# Substitutions in a minibinder against 50S ribosomal protein L22

The target is 50S ribosomal protein L22.

Target sequence: MKTASARLDNARVSLKHSVAICKELKNKKLEKAKKFLENLRDKKISLNKKYYTKASKQILKILENAEANARVKNLNPERLFVKSAKADKGEVFIRPKSRWRFRGRRAKVTRIEIELEER

Starting binder: GRFRLEIINIDTDSVVVREIDLARGGIVSFQFQLDGRWYEVFARPSERDPRSVVALPYPLPGGDPDSEPADEPVDNFFIQHTRLQ

The structures and binding effects described here may be plausible, but all are computed and none is measured.

## Variant 1: I10V, E47R, V54I

Together, I10V, E47R and V54I rank better than the starting design, and this variant becomes the reference. On binder strand 5, I54 keeps the valine's contacts with target E91 and F93 and also reaches D9 and N10. Loop residue R47 retains a backbone hydrogen bond to target E91 while removing a negative charge beside it. In another loop, V10 stays against target K57 but trades Q58 for K61, which now pairs with binder D13. Fuller packing and less repulsion are both plausible contributors.

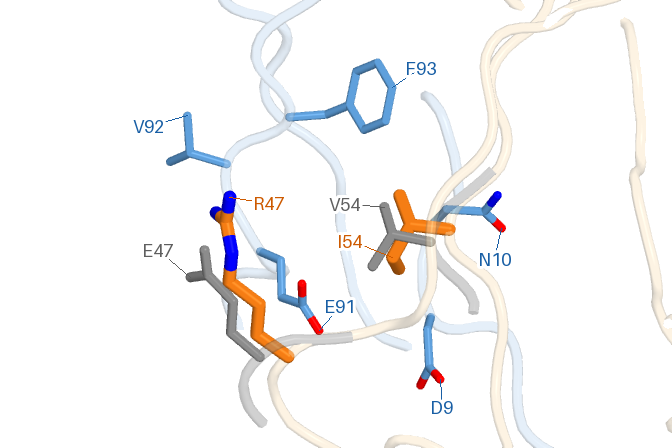
V54I and E47R near target D9, N10, E91 and F93, with old side chains gray, new ones orange and target residues blue. Throughout, dashed lines are the polar contacts of just the one model drawn; a bond that most other predictions lack is treated as absent in the text.

## Variant 2: P57A, A70S, V74A

Adding P57A, A70S and V74A is predicted to improve binding, so all three enter the reference. Binder position 57, on strand 5, has no lasting target contact either way. In the following loop, S70 keeps the backbone hydrogen bond to target R95, and position 74 still only grazes target R12. Binder R48 no longer sits near the like charge of target R111, but the contacts otherwise leave the gain unexplained.

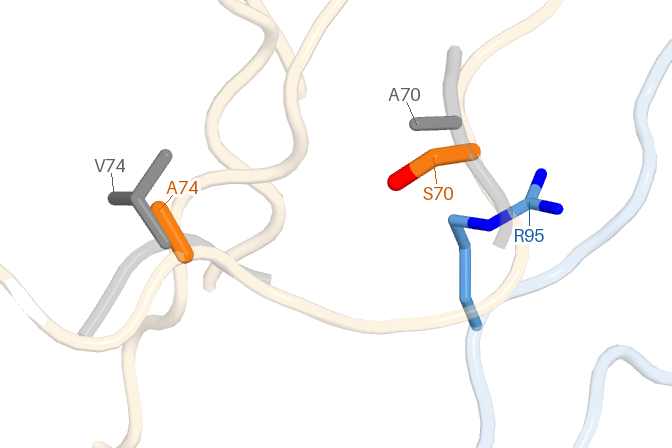
A70S and V74A, shown with target R95.

## Variant 3: F42W, S52Y, F77I

With F42W, S52Y and F77I the design ranks far worse, and the reference stands. On strand 4, W42 covers target F93, R95 and P96, as the phenylalanine does. On strand 5, Y52 exchanges a hydrogen bond to target D9 for contact with R7. On strand 6, I77 loses the backbone hydrogen bond to Q58 in a target helix. Since isoleucine has the same backbone groups, I suspect a local shift of the strand, though any of the three could contribute.

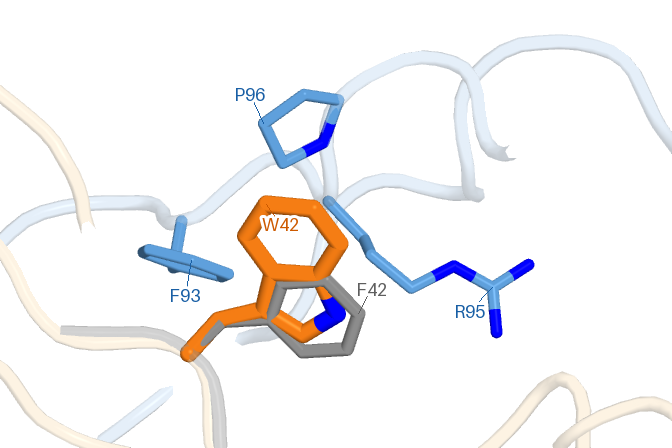
F42W beside target F93, R95 and P96.

## Variant 4: D11N, D13A, S70D

D11N, D13A and S70D leave the ranking about the same and are not kept. Loop residue N11 replaces a salt bridge to target K57 with a hydrogen bond, and A13, on strand 2, gives up the salt bridge to target K61. D70 preserves the backbone bond to target R95. The ion pairs with these helix lysines appear dispensable, perhaps because water competes well for such charges.

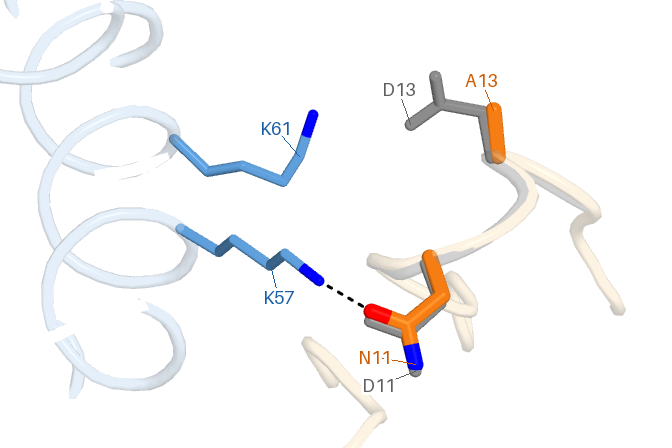
D11N and D13A next to target K57 and K61.

## Variant 5: V10I, R47L, S52A

Predicted binding is essentially unchanged by V10I, R47L and S52A, so the reference stays. I10 returns to target K57 and Q58, L47 leans on target E91 with its backbone bond intact, and A52 loses the hydrogen bond to target D9. Unless effects cancel, none of the replaced side chains is essential, which points indirectly to V54I, or to removing binder E47, as the source of the first gain.

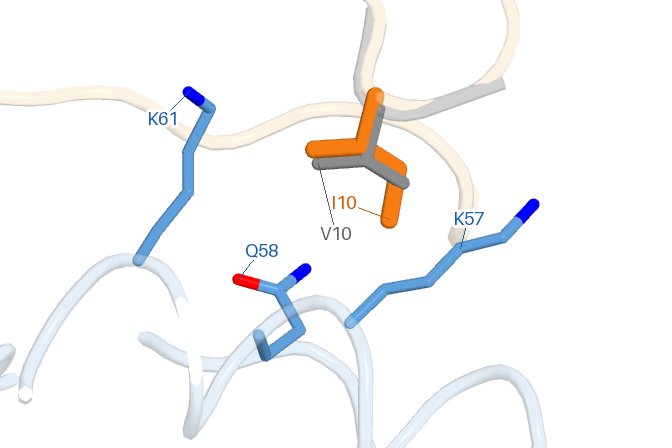
V10I beside target K57, Q58 and K61.

## Variant 6: R44H, R48E, D71L

The combination of R44H, R48E and D71L is predicted to impair binding and is dropped. On strand 4, R44 forms a salt bridge with target E91 and a hydrogen bond to the V92 backbone; the shorter histidine keeps only the contact with target F93. Loop residue E48 gives up hydrogen bonds to the target backbone at K89 and G90, pairing with R111 but lying near acidic E91. Loop residue L71 loses a salt bridge to target K97. Binder R47 picks up the bonds to target E91 and V92, apparently without making up the difference.

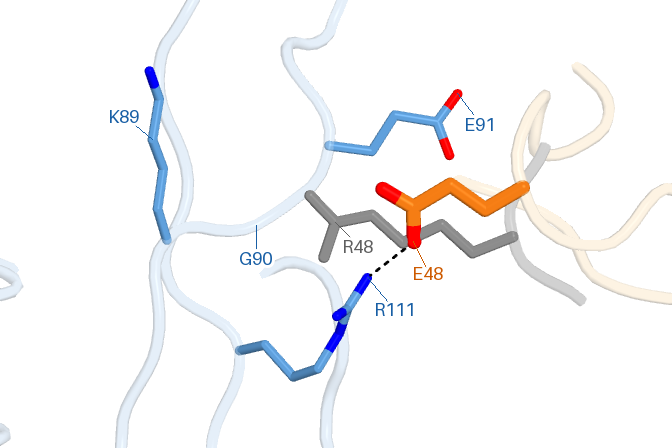
R48E among target K89, G90, E91 and R111.

## Variant 7: R47L, R51D, F77I

By the model, a design carrying R47L, R51D and F77I is far less likely to bind, and it is set aside. L47 keeps its backbone bond to target E91, and loop position 51 has no stable target contact. I77 again loses the backbone bond to target Q58, while binder V10 leaves target K61. With R47L tolerated in variant 5 and F77I shared with variant 3, suspicion falls on F77I, although the charge reversal at 51 could also matter.

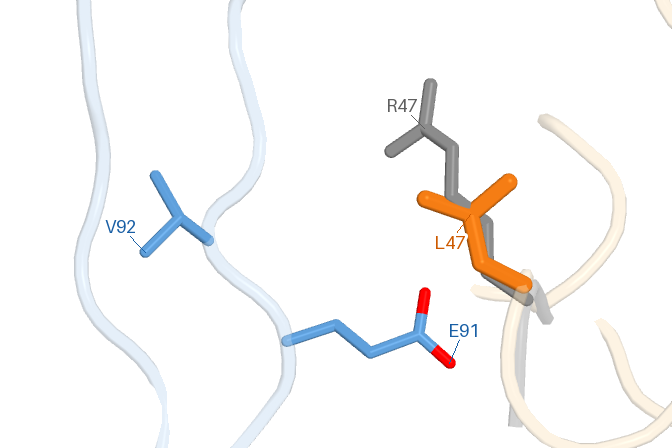
R47L next to target E91 and V92.

## Variant 8: F42W, R48H, F78Y

F42W, R48H and F78Y rank worse than the reference and are not retained. On strand 6, Y78 stays against target L8, K61 and I62 and adds a hydrogen bond to N65. H48 still touches target E91 but loses the arginine's hydrogen bonds along that loop, and W42 gains bulk without new partners. Whatever the added hydroxyl offers, it does not carry this combination.

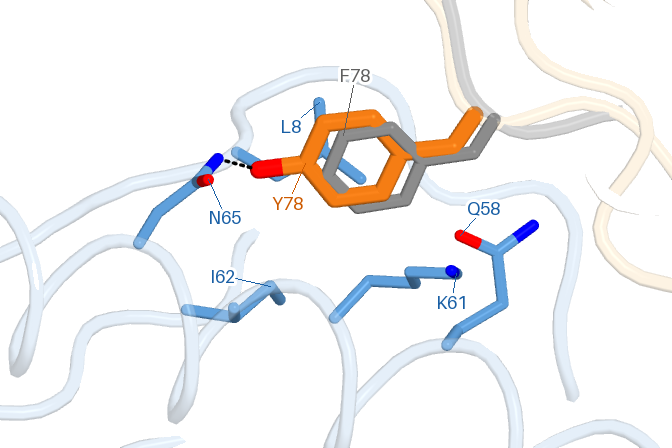
F78Y among target L8, K61, I62 and N65.

## Variant 9: I54V, P59L, S70A

Introducing I54V, P59L and S70A is predicted to impair binding, so the reference is unchanged. V54 holds only target F93, letting go of D9, N10 and E91. Position 59, on strand 5, has no persistent target contact, and A70 keeps its backbone bond to target R95. The result fits a preference for isoleucine's extra carbon at 54, though replacing the proline could also disturb the binder's backbone.

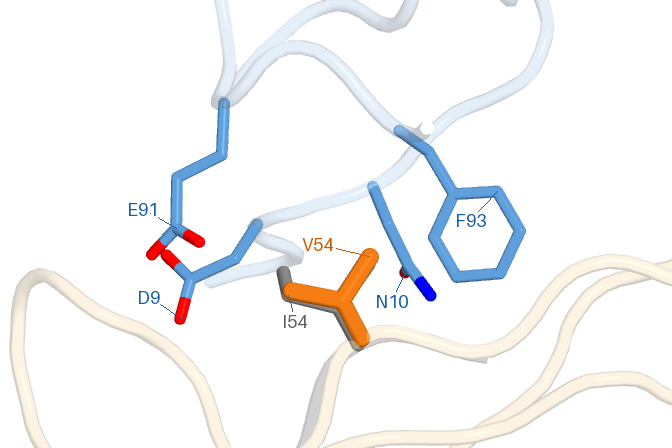
I54V near target D9, N10, E91 and F93.

## Variant 10: S46K, I54L, Q80S

This variant, with S46K, I54L and Q80S, ranks worse and is discarded. Loop residue K46 trades the serine's hydrogen bond to target E91 for a salt bridge to D9, bringing its charge close to target R7 and R111. Nearby, binder R48 loses its hold on target K89 and G90. L54 reaches only target N10 and F93, suggesting that branching matters as well as size. On strand 6, the shorter S80 loses the hydrogen bond to target N65.

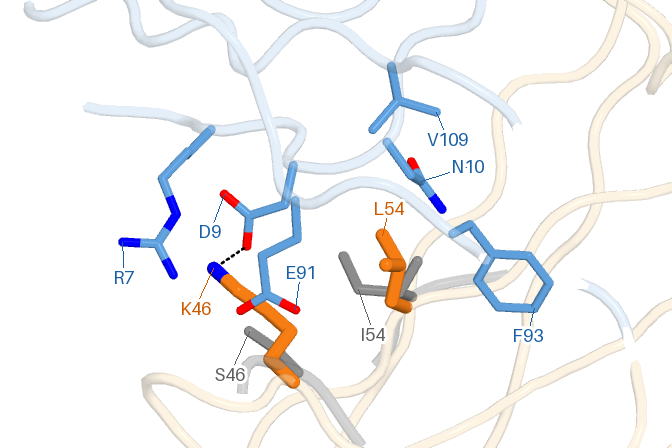
I54L and S46K with target R7, D9, N10, E91 and F93.

## Variant 11: S46Y, I54K, L56Y

S46Y, I54K and L56Y make binding far less likely, by the model, and none is kept. The binder cannot be placed reliably, so there are no new contacts to read. In the reference, S46 bonds to target E91, I54 and L56 meet target F93, and L56 also touches target V109. A charge and two large rings plausibly fit poorly in this closely packed patch.

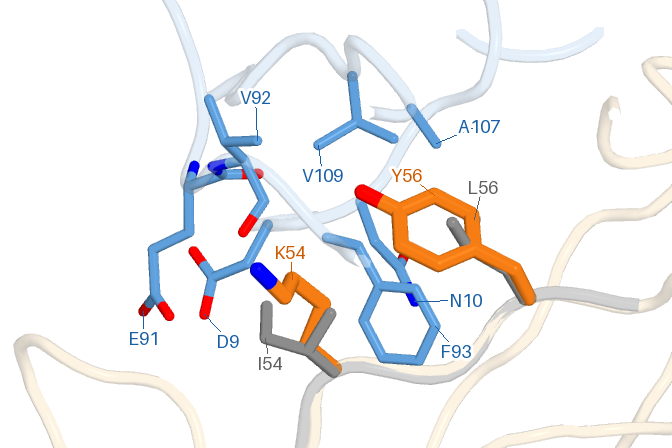
L56Y and I54K, overlaid on the reference pose, near target N10, E91, F93 and V109.

## Variant 12: F42M, R51N, Y58W

F42M, R51N and Y58W are predicted to improve binding and are carried forward as the new reference. On strand 5, W58 keeps the tyrosine's contact with target R95 and extends its larger ring to F93. Flexible M42 still covers target F93, R95 and P96, while N51 makes no lasting contact. Elsewhere, binder I27 reaches target F93, binder E40 pairs with target R95, and binder D66 gains a backbone hydrogen bond to target R99. Fuller enclosure of F93 and R95 is a reasonable explanation, but the substitutions' shares cannot be separated.

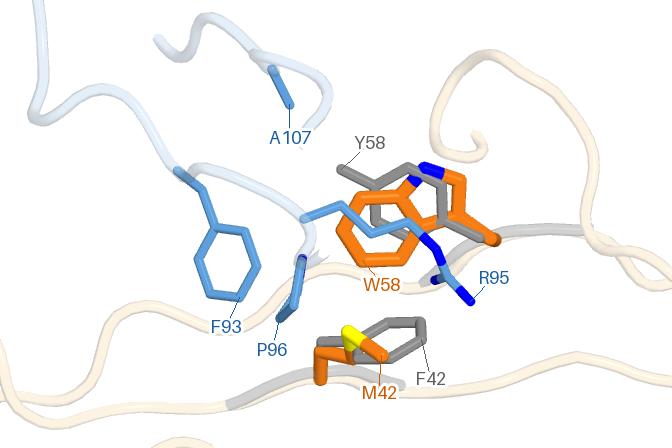
F42M and Y58W around target F93, R95 and P96.

## Variant 13: S46R, P69E, A74W

With S46R, P69E and A74W, the design ranks far worse and goes no further. Its position on the target is too uncertain for contacts to explain why. In the reference, S46 bonds to target E91, loop residue P69 rests against target R95 and W100, and A74 brushes target R12. Lysine, tyrosine and arginine at 46 all accompany losses, hinting that a small residue suits it, though none is tested alone.

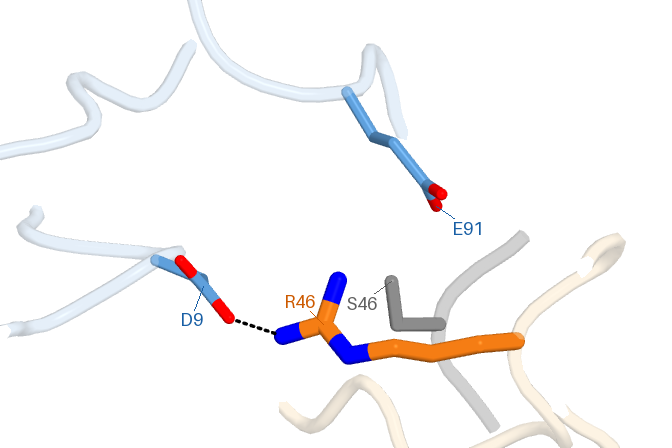
S46R near target D9 and E91.

## Variant 14: V10F, D13L, L56A

V10F, D13L and L56A are predicted to impair binding greatly, leaving the reference in place. A56 loses target V109 and scarcely reaches F93. F10 keeps target K61 but leaves K57, and L13 cannot form the salt bridge to K61. Because variant 4 tolerates losing that bridge, I would look first to the missing leucine bulk at 56 or the large ring at 10.

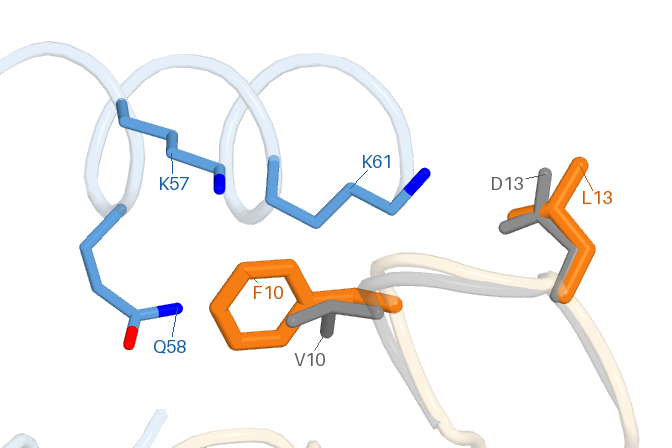
V10F and D13L beside target K57, Q58 and K61, with the reference binder overlaid on the new pose.

## Variant 15: V10Y, R44L, S52W

The set V10Y, R44L and S52W ranks far worse and is rejected. L44 retains contact with target F93 but has no polar group for E91 or the V92 backbone. W52, like the earlier tyrosine, leaves target D9 for R7. Y10 lies against target K57 and Q58, and binder D13 loses its salt bridge. Losing the arginine and adding bulk at 10 and 52 each echo an earlier loss, so the cause may be shared.

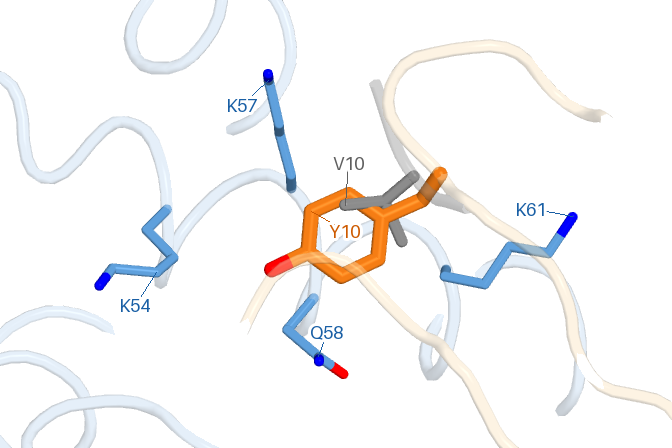
V10Y alongside target K54, K57, Q58 and K61.

## Variant 16: S67I, S70E, D75G

By the model, the loop substitutions S67I, S70E and D75G make binding less likely, and they are not adopted. G75 loses both packing and a salt bridge with target K54. I67 gives up a glancing contact with target W100. E70 makes a backbone bond to target R95, but binder E40 and P69 lose their contacts with that arginine. Glycine may also loosen the loop.

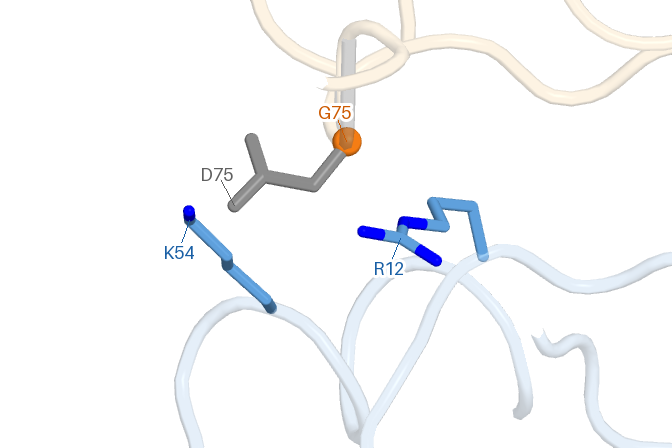
D75G near target R12 and K54.

## Variant 17: R48E, S67G, D75S

R48E, S67G and D75S rank about level with the reference, which is retained. E48 pairs with target R111 and, unlike in variant 6, keeps the backbone bond to E91. This suggests that R44H or D71L accounts for much of that earlier loss. G67 still skims target W100. S75 hydrogen-bonds to target K54 and touches R12, so a neutral polar side chain seems sufficient there.

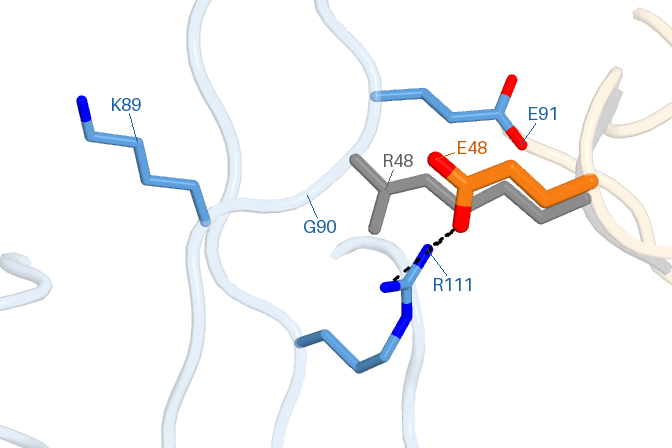
R48E beside target K89, G90, E91 and R111.

## The final design and what the target wants

The best design is variant 12, which ranks far better than the start and has a confidently predicted interface. It carries I10V, F42M, E47R, R51N, V54I, P57A, Y58W, A70S and V74A.

Final binder: GRFRLEIINVDTDSVVVREIDLARGGIVSFQFQLDGRWYEVMARPSRRDPNSVIALAWPLPGGDPDSEPSDEPADNFFIQHTRLQ

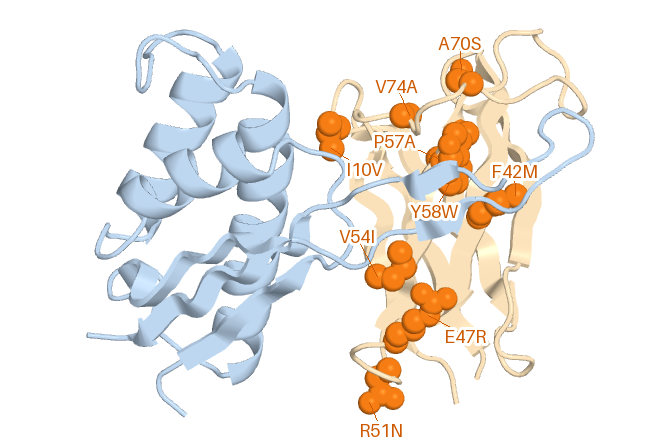
The final complex, with the target pale blue, the binder pale orange and side chains that differ from the start as orange spheres.

The predictions favor a well-fitted hydrophobic surface around target F93, R95 and P96, supplied by binder I27, M42, I54, L56 and W58. Beside it, they favor an arginine at binder position 44 and a small hydrogen-bonding residue at 46, both engaging target E91. On the target's helical side, they favor keeping binder F77 with its backbone bond to Q58, an aromatic ring at 78 against target L8, K61 and I62, and a polar residue at 75 for target K54. The charges at binder positions 11, 13, 47 and 48 appear more negotiable.

Because substitutions always come in groups, the warnings are inferences too. The predictions disfavor large residues at binder position 46, aromatic rings at 10 and 52, tryptophan at 42, isoleucine at 77 and glycine at 75. They also consistently disfavor designs that replace binder R44, I54 or L56, the side chains that together hold target E91 and F93.